Target, an acylphosphatase from Rhizobiaceae: MTAKADQMTVGFTFSGRLEPQGFVAFAEHRAARLSLGLTIASCDRDRCRLTLSGPEALIDAFEMAVSLGPYDSIVLDVSRFQTDEDLPAKAAS

Starting binder, an antibody Fv: VH: QITLKESGPTLVKPTQTLTLTCTVSGFSLTNRAVHWIRQPPGKALEWLGVIEADDIPDYNAAFMSRLTITKDNSKNQVVLTMNNMDPVDTATYYCARNGGTVAGLNYWGQGTLVTVSS VL: DIQMTQSPSSLSASVGDRVTITCKASQDILKFVAWYQQKPGKAPKLLIYDASTRATGVPDRFSGSGYGTDFTFTISSLQPEDIATYFCQQYLSDEYTFGQGTKLEIK

This is the structural model for those sequences.
Amino acid sequence: MTAKADQMTVGFTFSGRLEPQGFVAFAEHRAARLSLGLTIASCDRDRCRLTLSGPEALIDAFEMAVSLGPYDSIVLDVSRFQTDEDLPAKAAS
Amino acid sequence: QITLKESGPTLVKPTQTLTLTCTVSGFSLTNRAVHWIRQPPGKALEWLGVIEADDIPDYNAAFMSRLTITKDNSKNQVVLTMNNMDPVDTATYYCARNGGTVAGLNYWGQGTLVTVSS
Amino acid sequence: DIQMTQSPSSLSASVGDRVTITCKASQDILKFVAWYQQKPGKAPKLLIYDASTRATGVPDRFSGSGYGTDFTFTISSLQPEDIATYFCQQYLSDEYTFGQGTKLEIK
Repeated sequence: MTAKADQMTVGFTFSGRLEPQGFVAFAEHRAARLSLGLTIASCDRDRCRLTLSGPEALIDAFEMAVSLGPYDSIVLDVSRFQTDEDLPAKAAS
Repeated sequence: QITLKESGPTLVKPTQTLTLTCTVSGFSLTNRAVHWIRQPPGKALEWLGVIEADDIPDYNAAFMSRLTITKDNSKNQVVLTMNNMDPVDTATYYCARNGGTVAGLNYWGQGTLVTVSS
Repeated sequence: DIQMTQSPSSLSASVGDRVTITCKASQDILKFVAWYQQKPGKAPKLLIYDASTRATGVPDRFSGSGYGTDFTFTISSLQPEDIATYFCQQYLSDEYTFGQGTKLEIK
């Protein structure tokens, strides 16, 4: 029931020493468990750029979980920005 | 309405510097990256580079020695500068961005053809 | 960088035909492939991303599949307005690369 919670779209860049297959799988699993909309713009061994849509508190939980990193990835830096321009949670009507 | 539009010269001579401006509307450059892509006539698209929301550019390694991407957030402009143009650089130049929640390049300018000839 | 190789380079088909275009990546790119349609004199239009997800407003006859290195784009029933060049693109890496394109014509 996202209509009553703070909805936002937040962009992230996770930088470090990433294993792309495992990092993407971890991020997708975590977003699914938190019912967040996840879009990955790119993910190589140095950086993963993605956006999340959903309640702010759940986005914060995602950031914390992914910053600790899955087994084969080391996250050294996280940068973040907020945008509402392309929120996927609202239907056009 | 999200729009991007390329502007600049359509004819340059070899060795000259090309400067193109992408003017955007309907979104803030502080919230979205903008990419430059070119397409030589009848050939594949080539990604040139990007300028991120935080003003940090990144470039295709093949072009980075002669390519600069800058922006002015208050003017809604992204500027491509490419030094030492050669006839092989003749192409249509596009600026584009991805959607916030859609991967891939979802918004493109109309493109501008730049011809490099004597 | 990551090379994207399309086949075929050109294709002739009749209205109503099923059209299939393939794209091979030089390394594992997971699902991070997009497909674009480009008509003469126009910018590319995004049709498919994440290998199989249709972009907003894209008709159901367009679909994509694949994972890893081998990707397929399909038009289930070709329409006259689908005459265009089609490109794949990888975005696993920040250095985006595009296939060389498949020019689709009506017989």

The site centres on the target's strands around Thr39 to Arg49, flanked by a helix carrying Gln21, Val24 and Glu28 and an acidic loop spanning Thr83 to Asp86. Initially the light chain covers the helix, the heavy chain meets the loop, and both offer carboxylates to the target's Arg47 and Arg49. Numbering is sequential along each chain. All structures and effects on binding here come from computation rather than experiment.

## Variant 1: light-chain 32

With light-chain Phe32Leu, predicted affinity for the target worsens. This CDR-L1 ring rests against target Val24 and Ile40, and the smaller leucine may cover that hydrophobic patch less well in this parent. The variant has no reliable modelled complex in which to check that.

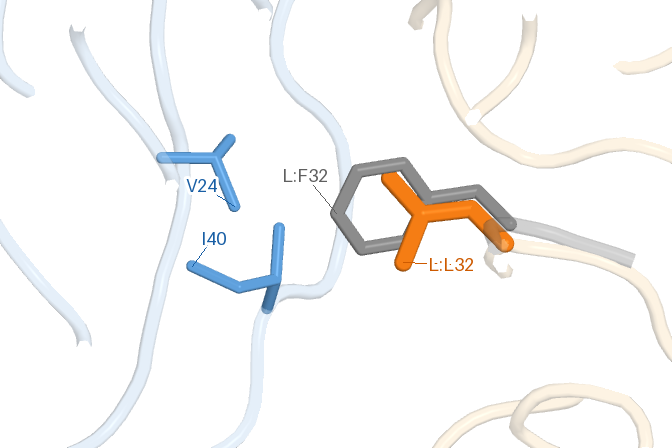
Light-chain Phe32Leu beside target Val24 and Ile40, with the old side chain gray, the new one orange and target residues blue. The close-ups each come from a single predicted structure, whose polar contacts are dashed; the description keeps to bonds found in a majority of the models.

## Variant 2: heavy-chain 27 and 101

Make heavy-chain Phe27His and Thr101Tyr, and recognition is expected to deteriorate. In the parent, Phe27 only grazes target Glu85, while Thr101 in CDR-H3 makes a backbone hydrogen bond to target Thr39. A bulky tyrosine might disturb that bond, but the new arrangement is uncertain and neither substitution is tested alone.

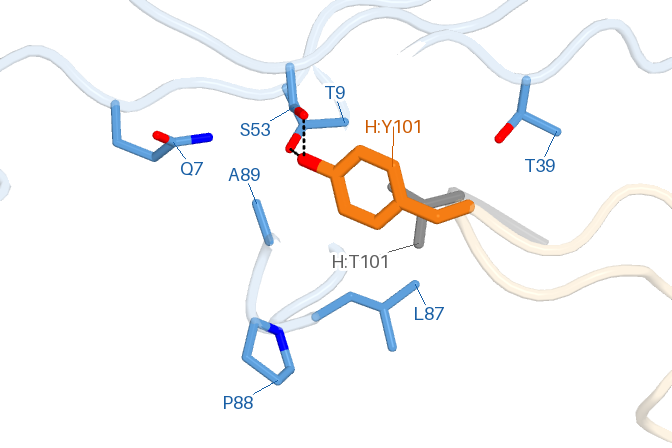
Heavy-chain Thr101Tyr with nearby target residues, including Thr9, Thr39 and Ser53.

## Variant 3: heavy-chain 52, light-chain 32

For heavy-chain Glu52Gln with light-chain Phe32Ile, the computed verdict is a loss. Glutamine cannot keep Glu52's salt bridge to target Arg49, and isoleucine removes the ring lying on target Val24 and Ile40. Either could matter, and no dependable structure emerges to distinguish them.

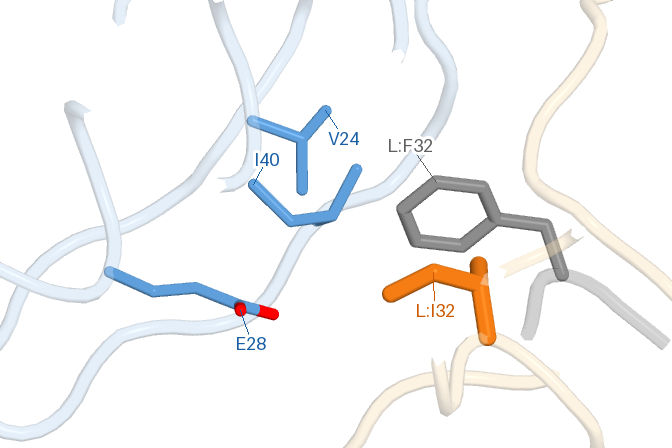
Light-chain Phe32Ile beside target Val24, Glu28 and Ile40.

## Variant 4: heavy-chain 58, light-chain 92

Put simply, heavy-chain Asp58Phe plus light-chain Leu92Asn is predicted to make the binder stick far less tightly. Asp58 pairs with target Arg47, while Leu92 leans on target Cys43 and bonds to it backbone to backbone. The new contacts are unresolved, but losing both a charge pair and a nonpolar contact is a plausible cause.

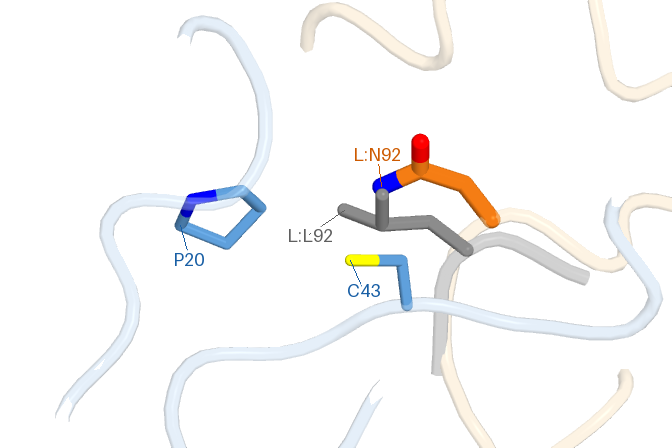
Light-chain Leu92Asn beside target Pro20 and Cys43.

## Variant 5: heavy-chain 28, light-chain 91

The variant carrying heavy-chain Ser28His and light-chain Tyr91Leu is modelled to engage the target much less strongly than the parent. Ser28 merely brushes target Glu85, and Tyr91 skims target Ile40 through Cys43. These faint contacts do not explain the drop, and the variant cannot be placed reliably.

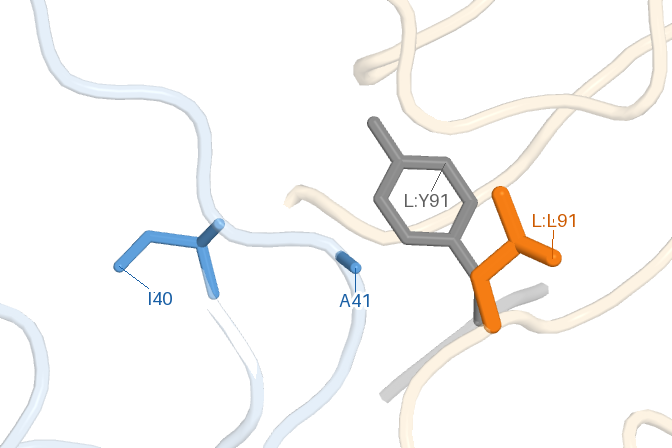
Light-chain Tyr91Leu beside target Ile40 and Ala41.

## Variant 6: heavy-chain 52

With heavy-chain Glu52Trp, predicted affinity improves. This CDR-H2 position gives up its salt bridge but still lies against target Arg49, where a broad indole can suit arginine's flat guanidinium group. Heavy-chain Asp54 takes over the charge pairing, which probably offsets the loss.

Elsewhere, light-chain Tyr96 gains a hydrogen bond to the backbone of target Ala41, and heavy-chain Arg32 trades its hydrogen bond to target Thr83 for packing against Asp86. This variant becomes the parent.

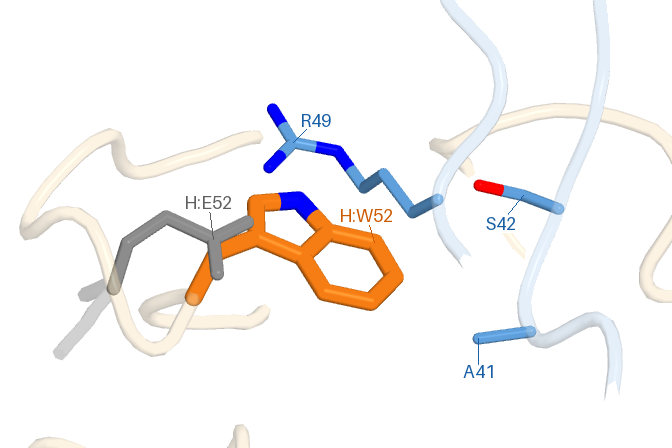
Heavy-chain Glu52Trp beside target Ala41, Ser42 and Arg49.

## Variant 7: heavy-chain 52 and 103

Should heavy-chain Trp52Glu and Ala103Phe be made, recognition is predicted to deteriorate sharply. The first takes the indole off target Arg49. The second puts a large ring where alanine just reaches target Thr39 and Ile40, so crowding may add to the cost, though there is no trustworthy structure to confirm it.

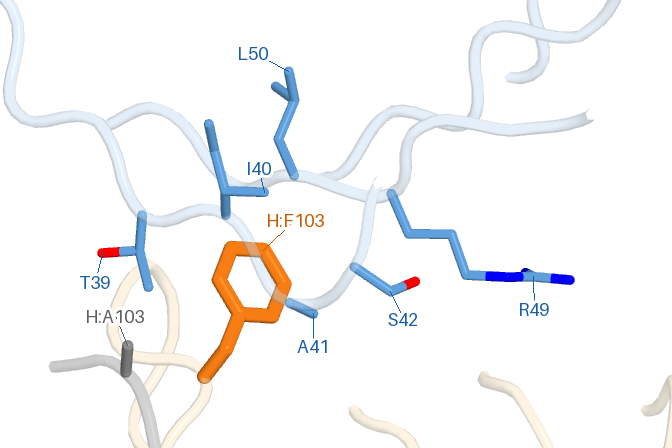
Heavy-chain Ala103Phe laid onto the parent's pose, near target Thr39, Ile40, Ala41 and Arg49.

## Variant 8: light-chain 92 and 94

Light-chain Leu92Ile with Asp94Leu comes out as a large computed loss. In the parent's CDR-L3, Leu92 shares a backbone hydrogen bond with target Cys43, and Asp94 bonds to target Ser42 and pairs with Arg47 and Arg49. Leucine at 94 may suit this polar patch poorly, or branching at 92 may strain the loop. The variant's binding geometry remains unclear.

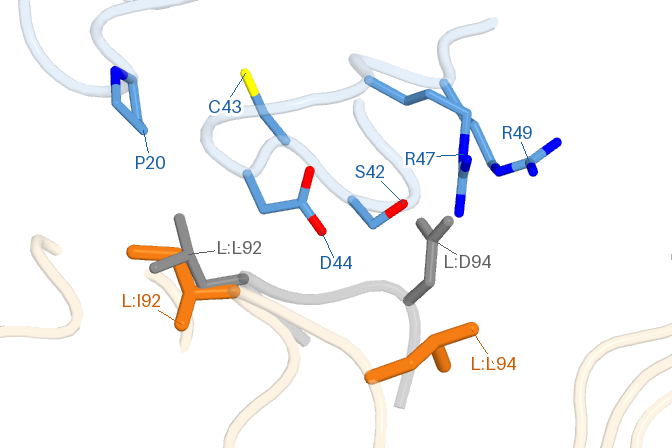
Light-chain Asp94Leu and Leu92Ile laid onto the parent's pose, near target Ser42, Cys43, Asp44, Arg47 and Arg49.

## Variant 9: heavy-chain 100, light-chain 94

In short, heavy-chain Gly100Val plus light-chain Asp94Ser makes the binder stick far more tightly in the prediction. Gly100 offers a backbone hydrogen bond to target Asp86, whereas valine rests against Asp86 and makes a backbone bond to target Thr39. Asp94, despite its salt bridges, sits close to the like-charged target Asp44. Serine gives up those bridges and hydrogen-bonds to Asp44 instead.

Heavy-chain Trp52 also spreads onto target Ala41 and Ser42, and heavy-chain Ile56 meets target Arg47, while heavy-chain Arg32 loses its packing with target Asp86. Added nonpolar contact and relief of repulsion may both contribute. Both substitutions pass into the new parent.

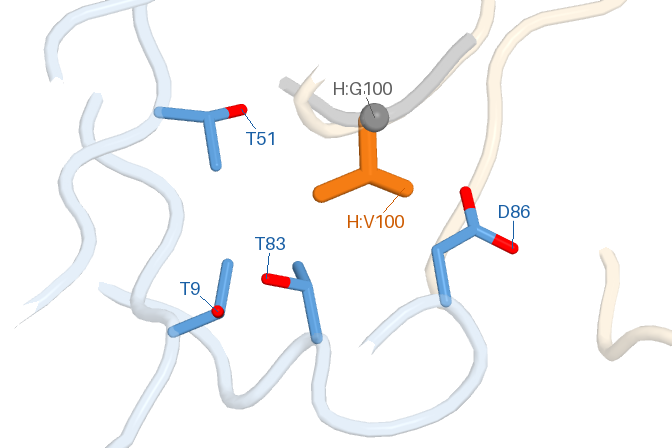
Heavy-chain Gly100Val among target Thr9, Thr51, Thr83 and Asp86.

## Variant 10: heavy-chain 52

The heavy-chain Trp52Glu variant is expected to engage the target far less strongly than the parent. Glutamate restores the salt bridge to target Arg49 but no longer covers Ala41 and Ser42, and light-chain Asp28 and Leu92 lose contacts with target Gln21. This single substitution suggests that broad coverage is worth more here than matching charge.

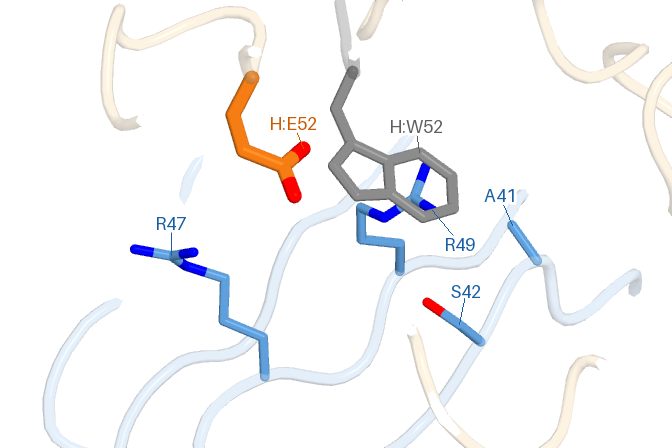
Heavy-chain Trp52Glu beside target Ala41, Ser42, Arg47 and Arg49.

## Variant 11: light-chain 30 and 96

With light-chain Leu30Tyr and Tyr96Arg, modelled affinity worsens. Tyr30 stays on target Gln21, adding a bond to its backbone, but exchanges Val24 for Ala25. Arg96 preserves the backbone bond to target Ala41.

The cost may lie elsewhere: heavy-chain Val100, light-chain Leu92 and light-chain Ser93 lose contacts with target Thr39, Gln21 and Asp44, respectively.

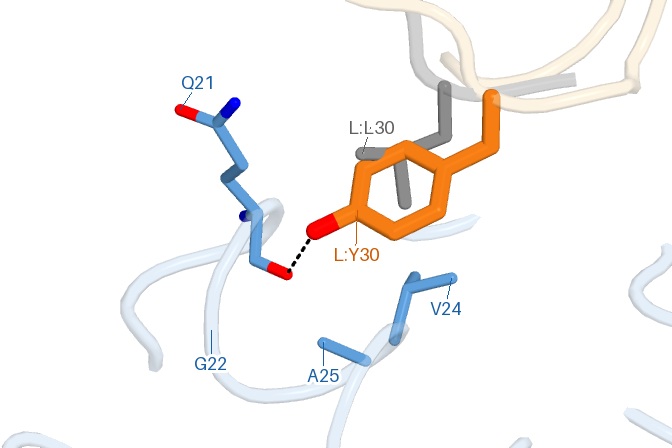
Light-chain Leu30Tyr beside target Gln21, Gly22, Val24 and Ala25.

## Variant 12: heavy-chain 32 and 52

Introduce heavy-chain Arg32Asn and Trp52Glu, and predicted recognition deteriorates greatly. Position 32 swaps a salt bridge with target Glu85 for a hydrogen bond to Asp84. Glu52 reaches target Arg47 and pairs with Arg49, but leaves Ala41 and Ser42, and heavy-chain Asp54 loses its own bridge to that arginine. Since Trp52Glu is very costly alone, the effect of Arg32Asn stays open.

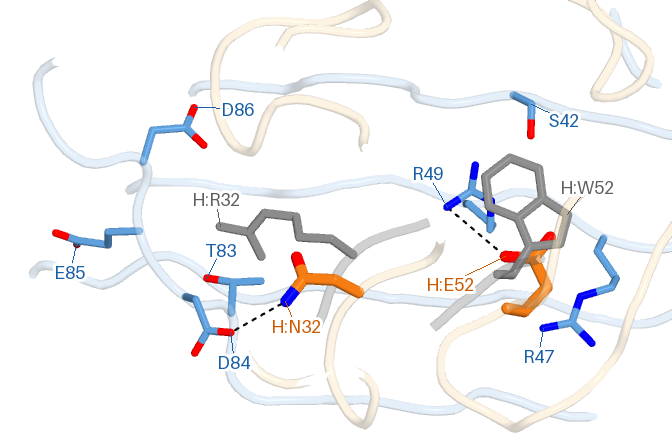
Heavy-chain Trp52Glu and Arg32Asn with target Ser42, Arg47, Arg49 and Thr83 to Asp86.

## Variant 13: heavy-chain 52

For heavy-chain Trp52Leu, the computed verdict is a large loss. Leucine touches target Arg47 and Arg49 but, like glutamate, misses Ala41 and Ser42. The bridge from heavy-chain Asp54 to target Arg49 also goes, and new CDR-H3 contacts evidently do not compensate. Hydrophobicity alone seems insufficient without tryptophan's size and flat shape.

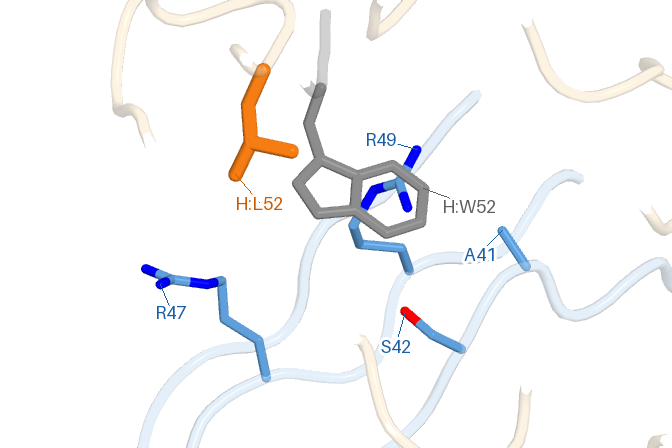
Heavy-chain Trp52Leu beside target Ala41, Ser42, Arg47 and Arg49.

## Variant 14: heavy-chain 100

Put simply, heavy-chain Val100Leu is predicted to leave the binder sticking about as before. Valine's contacts with target Thr39 and Asp86 give way to packing against Thr9 and Thr83 and a backbone hydrogen bond to Thr51, while heavy-chain Ile2 picks up target Asp86. It looks like an even trade, and the parent keeps valine.

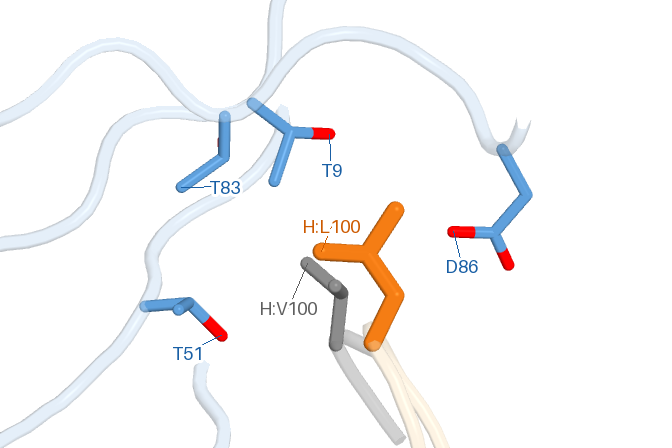
Heavy-chain Val100Leu among target Thr9, Thr51, Thr83 and Asp86.

## Variant 15: heavy-chain 53, light-chain 32

The variant with heavy-chain Ala53Val and light-chain Phe32Leu is modelled to engage the target more strongly than the parent. Ala53 has no lasting contact, whereas valine reaches target Phe81, a natural hydrophobic partner. Leu32 keeps target Ile40 but loses Val24, and light-chain Lys31 loses its salt bridge to target Glu28.

Phe32Leu alone is unfavorable in the starting design, which makes Val53 a tempting explanation, but the background differs and Val53 is never tested alone. Both substitutions are carried forward.

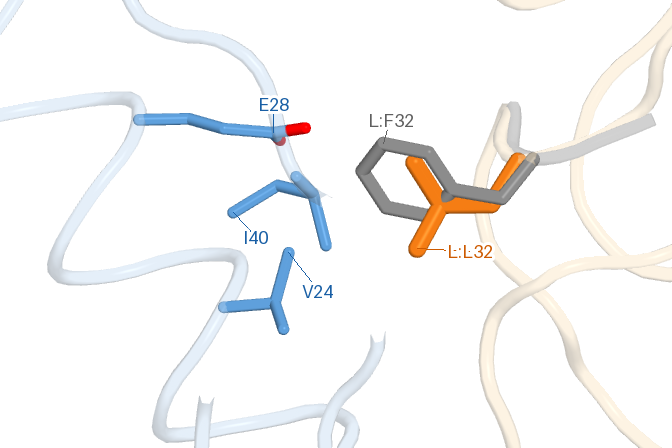
Light-chain Phe32Leu beside target Val24, Glu28 and Ile40.

## Variant 16: heavy-chain 26, light-chain 91

With heavy-chain Gly26Lys and light-chain Tyr91Gly, predicted affinity is roughly maintained. Neither residue at 26 holds a target contact, and position 91 only skims target Ile40 to Ser42 either way. Hydrogen bonds from heavy-chain Val100 to target Thr39 and from light-chain Ser93 to target Asp44 disappear without evident cost. The parent stays.

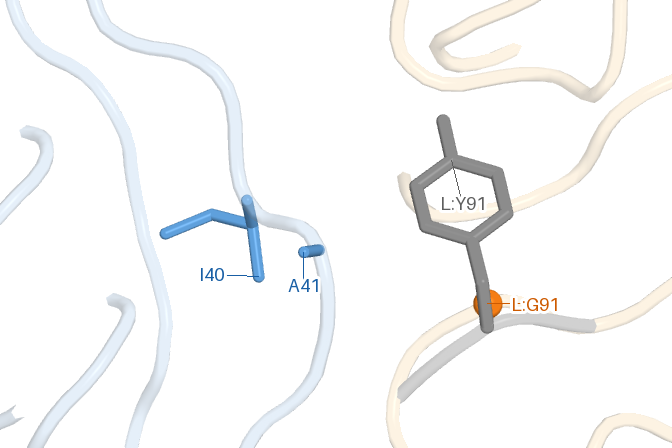
Light-chain Tyr91Gly beside target Ile40 and Ala41.

## What this target wants

The best design is variant 15, with a confidently modelled interface and far better predicted binding than the start. It carries heavy-chain Glu52Trp, Ala53Val and Gly100Val, and light-chain Phe32Leu and Asp94Ser.

Its sequence: VH: QITLKESGPTLVKPTQTLTLTCTVSGFSLTNRAVHWIRQPPGKALEWLGVIWVDDIPDYNAAFMSRLTITKDNSKNQVVLTMNNMDPVDTATYYCARNGVTVAGLNYWGQGTLVTVSS VL: DIQMTQSPSSLSASVGDRVTITCKASQDILKLVAWYQQKPGKAPKLLIYDASTRATGVPDRFSGSGYGTDFTFTISSLQPEDIATYFCQQYLSSEYTFGQGTKLEIK

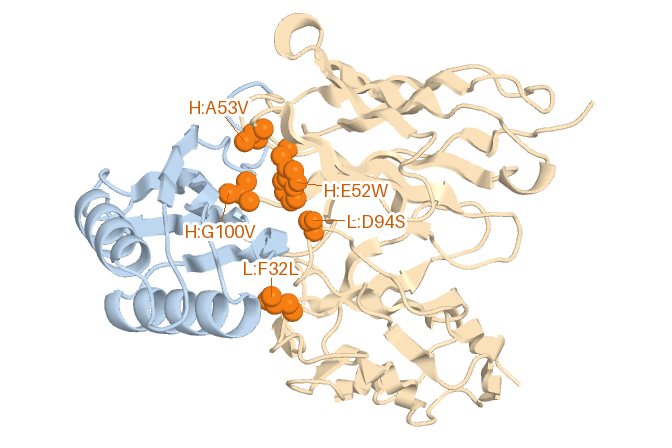
The whole final complex, with the target pale blue, the binder pale orange and side chains that differ from the start as orange spheres.

The predictions most clearly favor tryptophan at heavy-chain 52, covering target Ala41, Ser42 and Arg49, with heavy-chain Asp54 supplying the counter-charge. On evidence from paired substitutions, they also favor valine at heavy-chain 53 against target Phe81, a small neutral hydrogen-bonding residue at light-chain 94 beside target Asp44, and an aliphatic residue at heavy-chain 100, where leucine does about as well as valine.

Around that core, the best model keeps light-chain Leu30 and Leu32 on target Val24 and Ile40, backbone hydrogen bonds at target Thr39, Ala41 and Cys43, and heavy-chain Arg97 paired with target Asp86.

The predictions argue against glutamate or leucine at heavy-chain 52. Less certainly, because each comes with a second substitution, they disfavor bulky aromatics at heavy-chain 58, 101 and 103, leucine at light-chain 94, and replacing light-chain Leu92.